The binder, a nanobody, covered a face of a PilZ domain-containing protein from Uliginosibacterium that consisted mostly of β-strands. There, leucine and phenylalanine side chains lay among charged and polar groups.

Target sequence: MLVQLMEVGDIPKDTGGAEKRSSARKRVHWRMLILLNAGEKKPGYVVDVSEGGMQLQSIHSFPTGSVLDVAVFVPDARKAGSYLPTRFQCKVAYQVLKGSEVVLGVAFVGAEDEALQRLRAAMNMS

Starting binder sequence: QVQLVESGGGLVQAGGSLRLSCAASGSDFKPAFMGWYRQAPGKQREVVATSNLVGNTYYADSVKGRFTISRDNDKNTVDLQMNNLKPEDTADYYCRAEELRSPDEFDDYWGQGTQVTVSS

This is the structural model for those sequences.
Amino acid sequence: MLVQLMEVGDIPKDTGGAEKRSSARKRVHWRMLILLNAGEKKPGYVVDVSEGGMQLQSIHSFPTGSVLDVAVFVPDARKAGSYLPTRFQCKVAYQVLKGSEVVLGVAFVGAEDEALQRLRAAMNMS
Amino acid sequence: QVQLVESGGGLVQAGGSLRLSCAASGSDFKPAFMGWYRQAPGKQREVVATSNLVGNTYYADSVKGRFTISRDNDKNTVDLQMNNLKPEDTADYYCRAEELRSPDEFDDYWGQGTQVTVSS
Repeated sequence: MLVQLMEVGDIPKDTGGAEKRSSARKRVHWRMLILLNAGEKKPGYVVDVSEGGMQLQSIHSFPTGSVLDVAVFVPDARKAGSYLPTRFQCKVAYQVLKGSEVVLGVAFVGAEDEALQRLRAAMNMS
Repeated sequence: QVQLVESGGGLVQAGGSLRLSCAASGSDFKPAFMGWYRQAPGKQREVVATSNLVGNTYYADSVKGRFTISRDNDKNTVDLQMNNLKPEDTADYYCRAEELRSPDEFDDYWGQGTQVTVSS
């Protein structure tokens, strides 16, 4: 059973303008690293992604409210089979144990415009 | 392509202060970690301080409370403020940056070093 991220971007469509809201969540399986101090890296996967956050699958837990430095290997929409290391600053909103693994629901609290553009491009890939 | 350039080393009396600076050249360089390492004569290179993008820092026990690392992610610079210097801090100080290529491959970049000499 997959744990779904509590999605901030799941806002009902009730705008007075023609602006299109961000897409819902997309299920993915992208490699990622949680970058700790002193060069330590904890590997895992992104299993769900939206414009506002993601779900990370790892064997390591982190307290709710922790801010993580996460490198996601986002598929390159311009070059099939390649990946772009893409950095996100992520706040842990919740975590759920699944056997020997942890699913971390995280919200983006920092990312460069280029990172968000890569994310959007990869989310639109079929 | 990527070069790290240190500055700020020199001779200082014990109890004094020194600020080291390191700048990374090159566009699109987004290191996972930047930090300072040192190597005294006859010893192995050791970590002094590191910083990641979210401001998590690491300090060796021998420098805690005396040294402060600061990182500017927009300029790709990392500075080391060294206060209350001791003769034991005498070493070549090296800037290091680590960049991720893939989940399993990392490129290390090292500066050429800057000498710090603390006289008693």

All structures and binding outcomes described here were computed, not measured. Residues are numbered sequentially along each chain rather than by an antibody scheme. Each design introduced substitutions into the parent, meaning the best binder up to that point.

## Design 1: p.Ser102Gly

Ser102, in the binder's CDR3, only grazed target Phe73. Introduced into this binder, p.Ser102Gly was predicted to be a neutral change for binding, and the parent was kept. Glycine made the same marginal contact, suggesting that the hydroxyl contributed little.

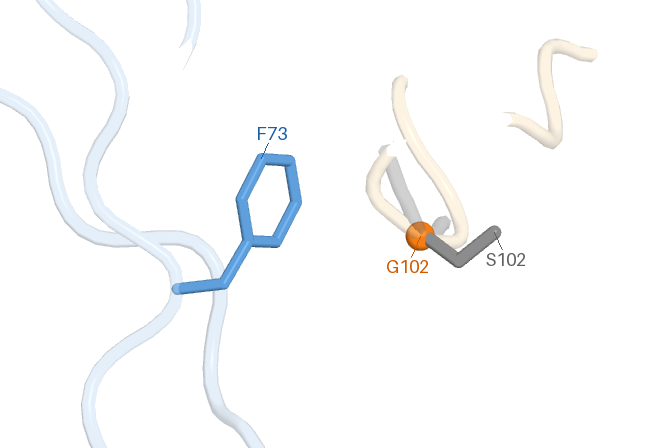
The p.Ser102Gly site, with the old side chain in gray, the new residue in orange and target Phe73 in blue. Here and below, any dashes link polar atoms that lie close in one sampled model; the discussion ignores those that don't recur across predictions.

## Design 2: p.Ala32Ile

The backbone of CDR1 Ala32 hydrogen-bonded to target Arg87. With p.Ala32Ile introduced, predicted affinity fell, and alanine was retained. The complex could not be modelled reliably, so crowding by the larger, branched side chain was only a possible cause.

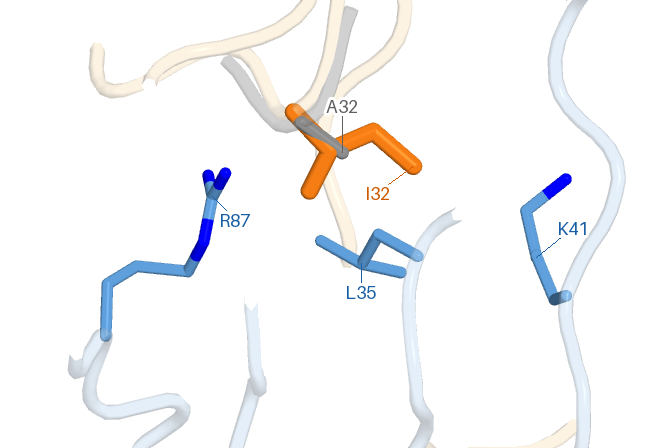
The p.Ala32Ile site with target Leu35, Lys41 and Arg87.

## Design 3: p.Tyr58His

CDR2 Tyr58 rested against target Asn37 and Ala38. The p.Tyr58His variant's predicted affinity was maintained, and the parent stood. Histidine met the same residues, one ring apparently standing in for the other.

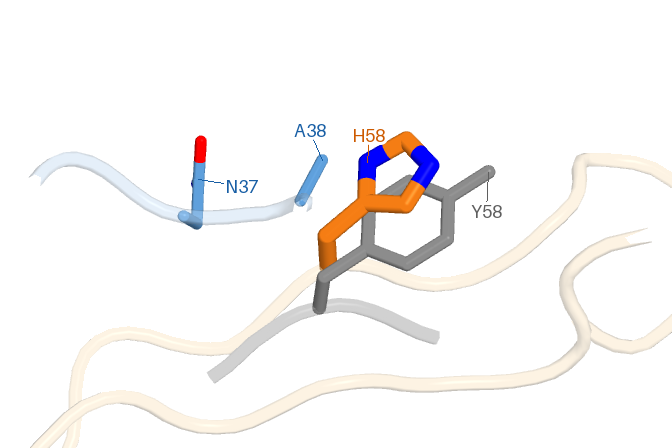
The p.Tyr58His site with target Asn37 and Ala38.

## Design 4: p.Phe29Ser

CDR1 Phe29 had no consistent contact with the target. The p.Phe29Ser substitution was computed to be neutral for binding and was not adopted. Serine likewise stayed off the target. Changes elsewhere, including a new backbone hydrogen bond from binder Lys30 to target Arg87 and reduced packing by binder Leu100, had no evident net effect.

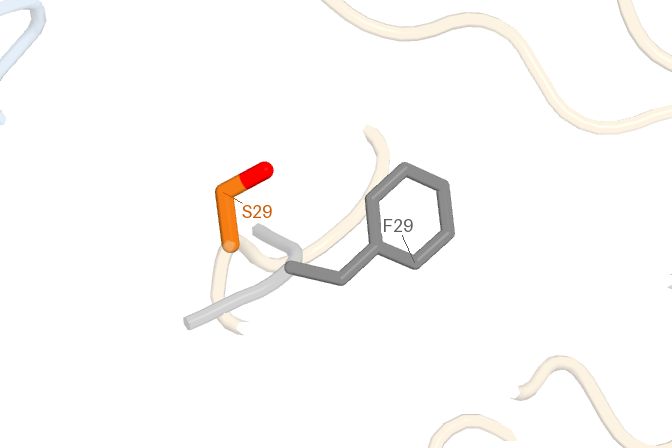
The p.Phe29Ser site, with no target residue near enough to draw.

## Design 5: p.Tyr58Lys

Lysine replaced the binder tyrosine that lay against target Asn37 and Ala38. With p.Tyr58Lys introduced, predicted affinity rose sharply, and this design became the parent.

Lys58 merely brushed target Asn37, but the surrounding contacts shifted. Binder Asn52 gained a hydrogen bond to the backbone of target Leu36, and binder Phe33 exchanged target Gly39 for Ala38. Binder Leu53 now leaned on target Asp69, giving up its backbone hydrogen bond there and its packing against target Arg87. Since histidine had been neutral, replacing a ring with a flexible chain may have let the neighbouring residues settle better.

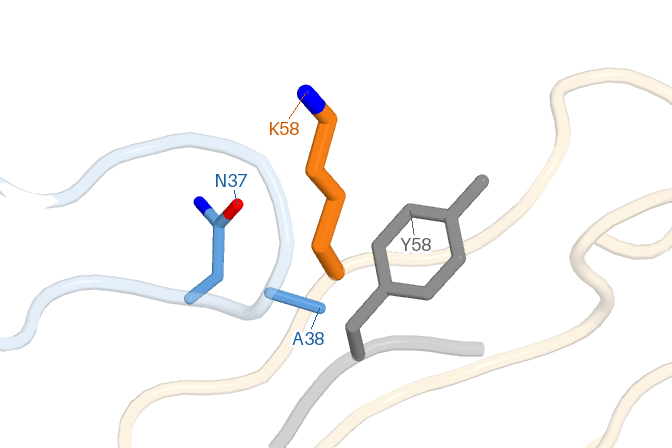
The p.Tyr58Lys site with target Asn37 and Ala38.

## Design 6: p.Leu100Thr/p.Ser102His

In the new parent, CDR3 Leu100 lay against target Phe73, which binder Ser102 grazed. The p.Leu100Thr/p.Ser102His variant's predicted affinity decreased greatly, and both substitutions were dropped. Thr100 only skimmed target Leu33, Leu35, Ala71, Phe73 and Pro85, while His102 lightly met target Phe73 and Tyr83. Binder Asn52 lost its hydrogen bond to target Leu35. Polar threonine may have suited this hydrophobic patch poorly, but neither substitution was tested alone.

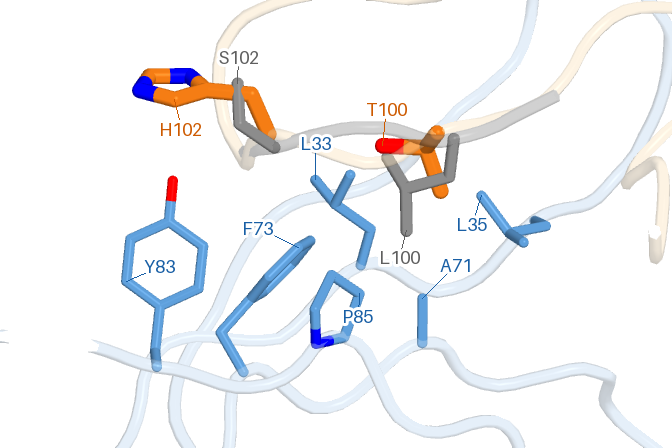
The p.Leu100Thr/p.Ser102His sites with target Leu33, Leu35, Ala71, Phe73, Tyr83 and Pro85.

## Design 7: p.Asn52Asp/p.Ser102Thr

CDR2 Asn52 hydrogen-bonded to the backbone of target Leu35 and Leu36 and nestled against the latter; binder Ser102 brushed target Phe73. Introduced together, p.Asn52Asp/p.Ser102Thr was a major setback for predicted binding and was discarded. No dependable binding orientation emerged. Aspartate lacks asparagine's hydrogen-bond donor and would place a charge beside the target backbone, a plausible cause, although the threonine could also have contributed.

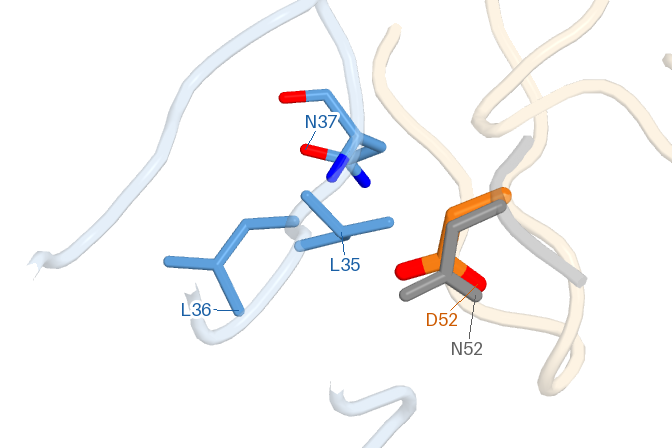
The p.Asn52Asp site with target Leu35, Leu36 and Asn37.

## Design 8: p.Asn52Ser/p.Glu98Val

Binder Asn52 held the backbone of target Leu35 and Leu36, and CDR3 Glu98 formed a salt bridge with target Lys41. With p.Asn52Ser/p.Glu98Val introduced, computed affinity fell steeply, leaving the parent unchanged. The binder's placement was uncertain. Serine may have been too short to reach the backbone, and valine cannot form a salt bridge, but their effects could not be separated.

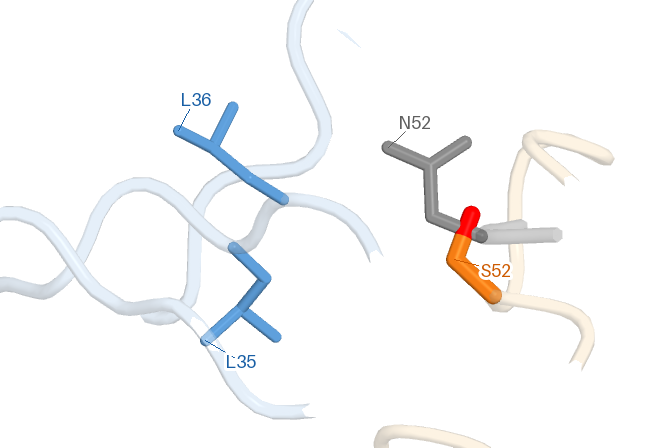
The p.Asn52Ser site with target Leu35 and Leu36.

## Design 9: p.Leu100Pro

Binder Leu100 sat against target Phe73. The p.Leu100Pro variant's predicted affinity increased, and it became the parent. Pro100 rested on target Ala71 instead. Unlike threonine, proline kept the position nonpolar, and its ring may also have steadied CDR3 in a suitable conformation.

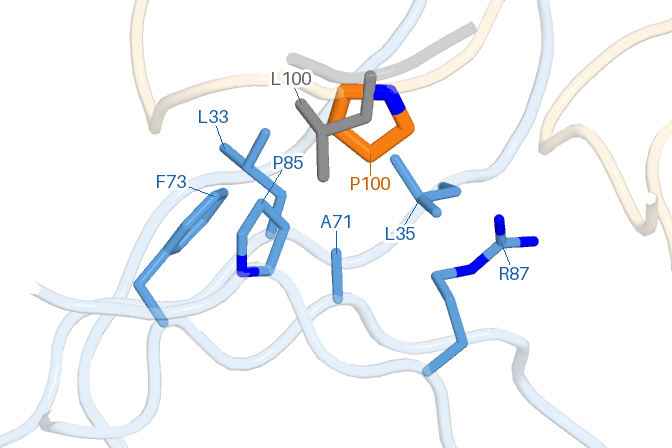
The p.Leu100Pro site with target Leu33, Leu35, Ala71, Phe73, Pro85 and Arg87.

## Design 10: p.Phe33His

CDR1 Phe33 lay among target Leu35, Asn37, Ala38 and Lys41. Introduced into this binder, p.Phe33His was a large setback for modelled binding and was not kept. His33 retained contact with target Ala38 and hydrogen-bonded to the backbone of target Gly39, but binder Asn52 lost its bonds to the target backbone. The smaller, more polar ring apparently could not replace phenylalanine's packing, which may also have supported Asn52.

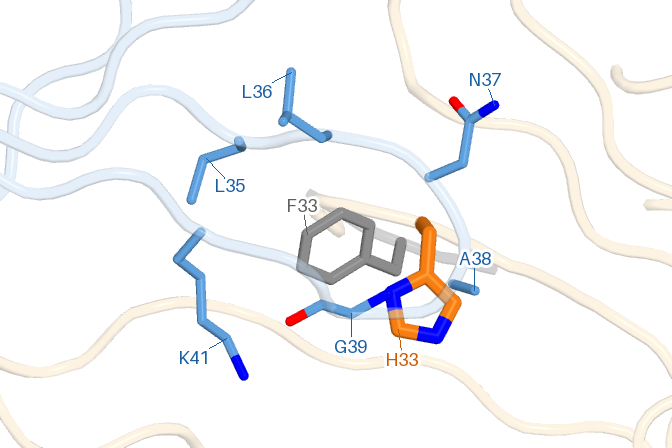
The p.Phe33His site with target Leu35 through Gly39 and Lys41.

## Design 11: p.Asp28Ile/p.Leu53Tyr

CDR1 Asp28 made no persistent target contact, whereas CDR2 Leu53 leaned on target Asp69 and Gln89. With p.Asp28Ile/p.Leu53Tyr introduced, predicted affinity rose, and both substitutions passed into the parent. Ile28 remained off the target, Tyr53 kept leucine's partners, and binder Val54 lost contact with target Leu68, so the contacts did not explain the gain. Tyrosine may have suited its polar neighbours better, but neither substitution could be credited alone.

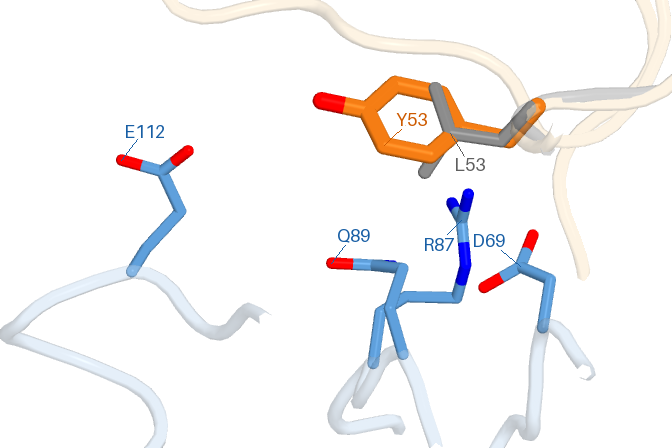
The p.Leu53Tyr site with target Asp69, Arg87, Gln89 and Glu112.

## Design 12: p.Glu98Phe

Binder Glu98 paired with the positive charge of target Lys41. The p.Glu98Phe variant's predicted affinity decreased sharply, and glutamate was retained. Phe98 lay against target Gly39, while binder Phe33 shifted onto that glycine and away from target Leu35, Asn37 and Lys41. The salt bridge probably mattered both directly and by holding the lysine beside binder Phe33.

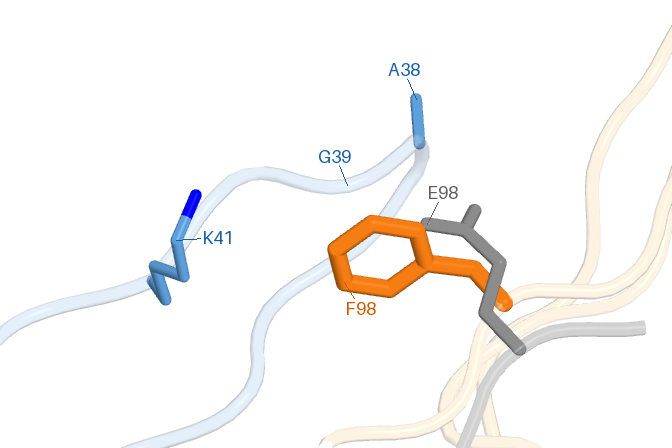
The p.Glu98Phe site with target Ala38, Gly39 and Lys41.

## Design 13: p.Val54Leu

CDR2 Val54 contacted target Val67 and Asp69. The p.Val54Leu substitution was a neutral change for predicted binding, and the parent stood. Leucine additionally reached target Leu68, but binder Asn52 lost its hydrogen bond to target Leu35, and binder Phe33 parted from target Lys41. Gains and losses seemed to cancel.

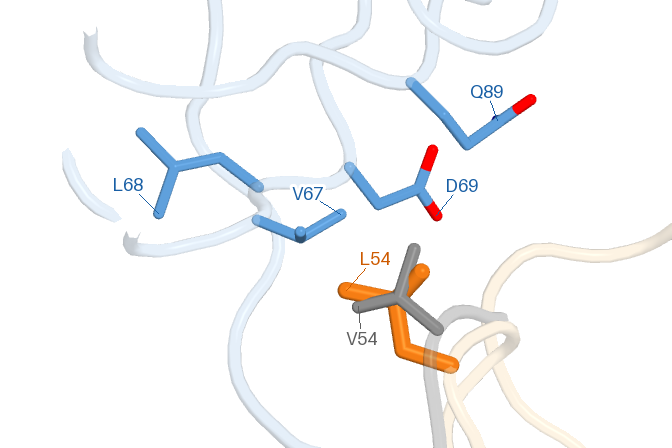
The p.Val54Leu site with target Val67, Leu68, Asp69 and Gln89.

## Design 14: p.Pro31Gln

CDR1 Pro31 made only glancing contact with target Arg87. With p.Pro31Gln introduced, modelled affinity fell, and proline was kept. Glutamine touched the arginine just as lightly, so the contacts offered no explanation. Proline's rigidity may have helped to shape the loop.

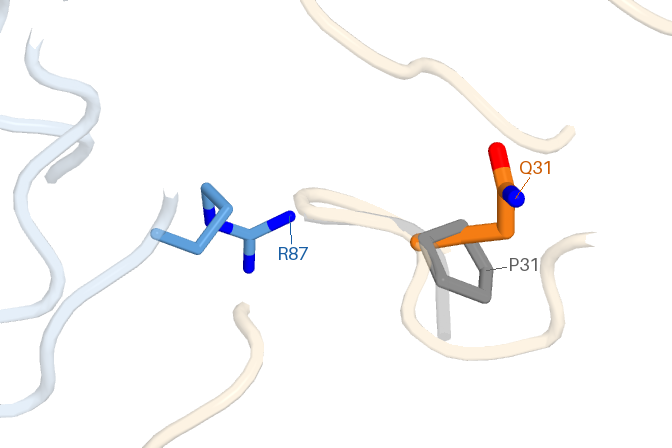
The p.Pro31Gln site with target Arg87.

## Design 15: p.Phe33Lys

The ring of binder Phe33 fitted against target Leu35, Asn37, Ala38 and Lys41. The p.Phe33Lys variant's computed affinity decreased greatly, and it was set aside. Lys33 only skimmed target Asn37, Ala38 and Gly39, and binder Asn52 again lost its hydrogen bonds to the target backbone. As with histidine, lost hydrophobic packing was the likely cause, perhaps compounded by repulsion from target Lys41.

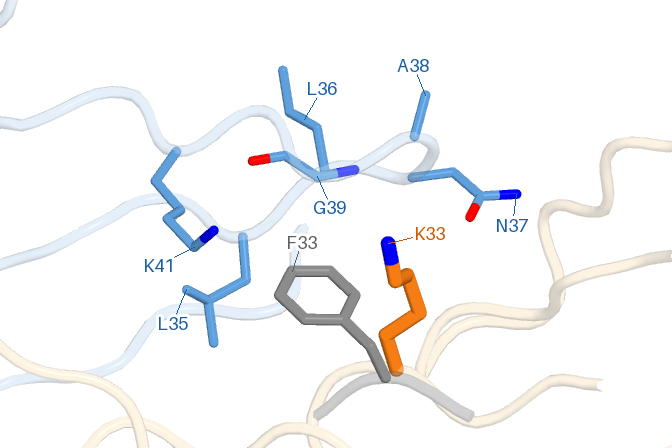
The p.Phe33Lys site with target Leu35 through Gly39 and Lys41.

## Design 16: p.Ala32Asp/p.Phe33Asn

Binder Ala32 lightly touched target Leu35, Asp69 and Arg87, while binder Phe33 covered target Leu35, Asn37, Ala38 and Lys41. Introduced into this binder, p.Ala32Asp/p.Phe33Asn was a severe setback for predicted binding and was not adopted. No reliable complex was obtained. Loss of the phenyl ring, a negative charge near target Asp69, or both could have been responsible.

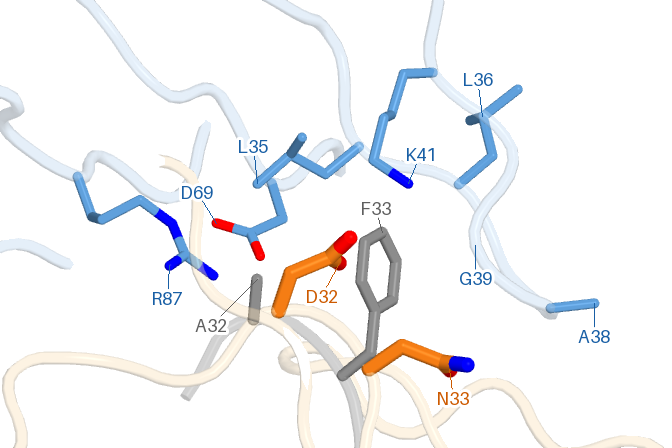
The p.Ala32Asp/p.Phe33Asn sites with target residues including Leu35, Lys41, Asp69 and Arg87.

## The best design and the target's preferences

Design 11 was the best overall. It carried p.Asp28Ile/p.Leu53Tyr/p.Tyr58Lys/p.Leu100Pro, had a confidently modelled interface, and was predicted to bind far better than the starting nanobody.

Final binder sequence: QVQLVESGGGLVQAGGSLRLSCAASGSIFKPAFMGWYRQAPGKQREVVATSNYVGNTKYADSVKGRFTISRDNDKNTVDLQMNNLKPEDTADYYCRAEEPRSPDEFDDYWGQGTQVTVSS

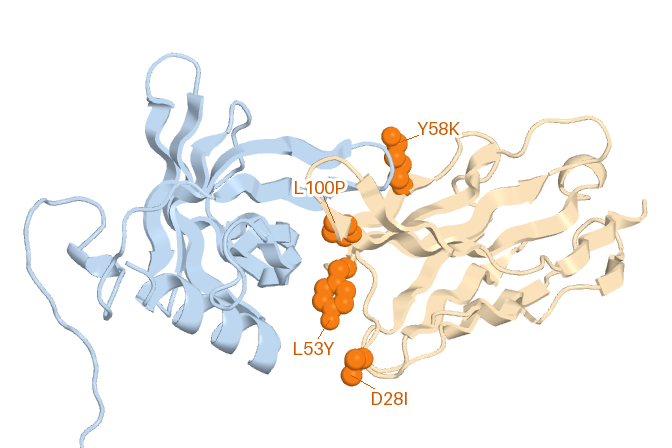
The final complex, with the target in pale blue, the binder in pale orange and side chains that differ from the start as orange spheres.

The predictions favored an interface built on the target stretch from Leu35 to Lys41. On the binder, this called for a hydrophobic ring at position 33, an asparagine amide at 52 to bond with the target backbone, and an acidic side chain at 98 opposite target Lys41.

Around that core, the binder's nonpolar Pro100, Pro103 and Phe106 covered the patch formed by target Leu33, Leu35, Ala71 and Phe73, and binder Tyr53 and Val54 lay over target Val67, Asp69 and Gln89. Binder Lys30, Glu99 and Asp104 formed salt bridges with target Glu112, Arg87 and Arg31, respectively, although these positions were never varied. The models also preferred lysine to a ring at binder position 58, proline at 31 and 100, and a small residue at 32, while tolerating the single substitutions tried at 29, 54 and 102.

The predictions argued against polar or charged residues at binder position 33, bulk at 32 and removal of the charge at 98. They also disfavored replacing Asn52, although that evidence came only from paired substitutions.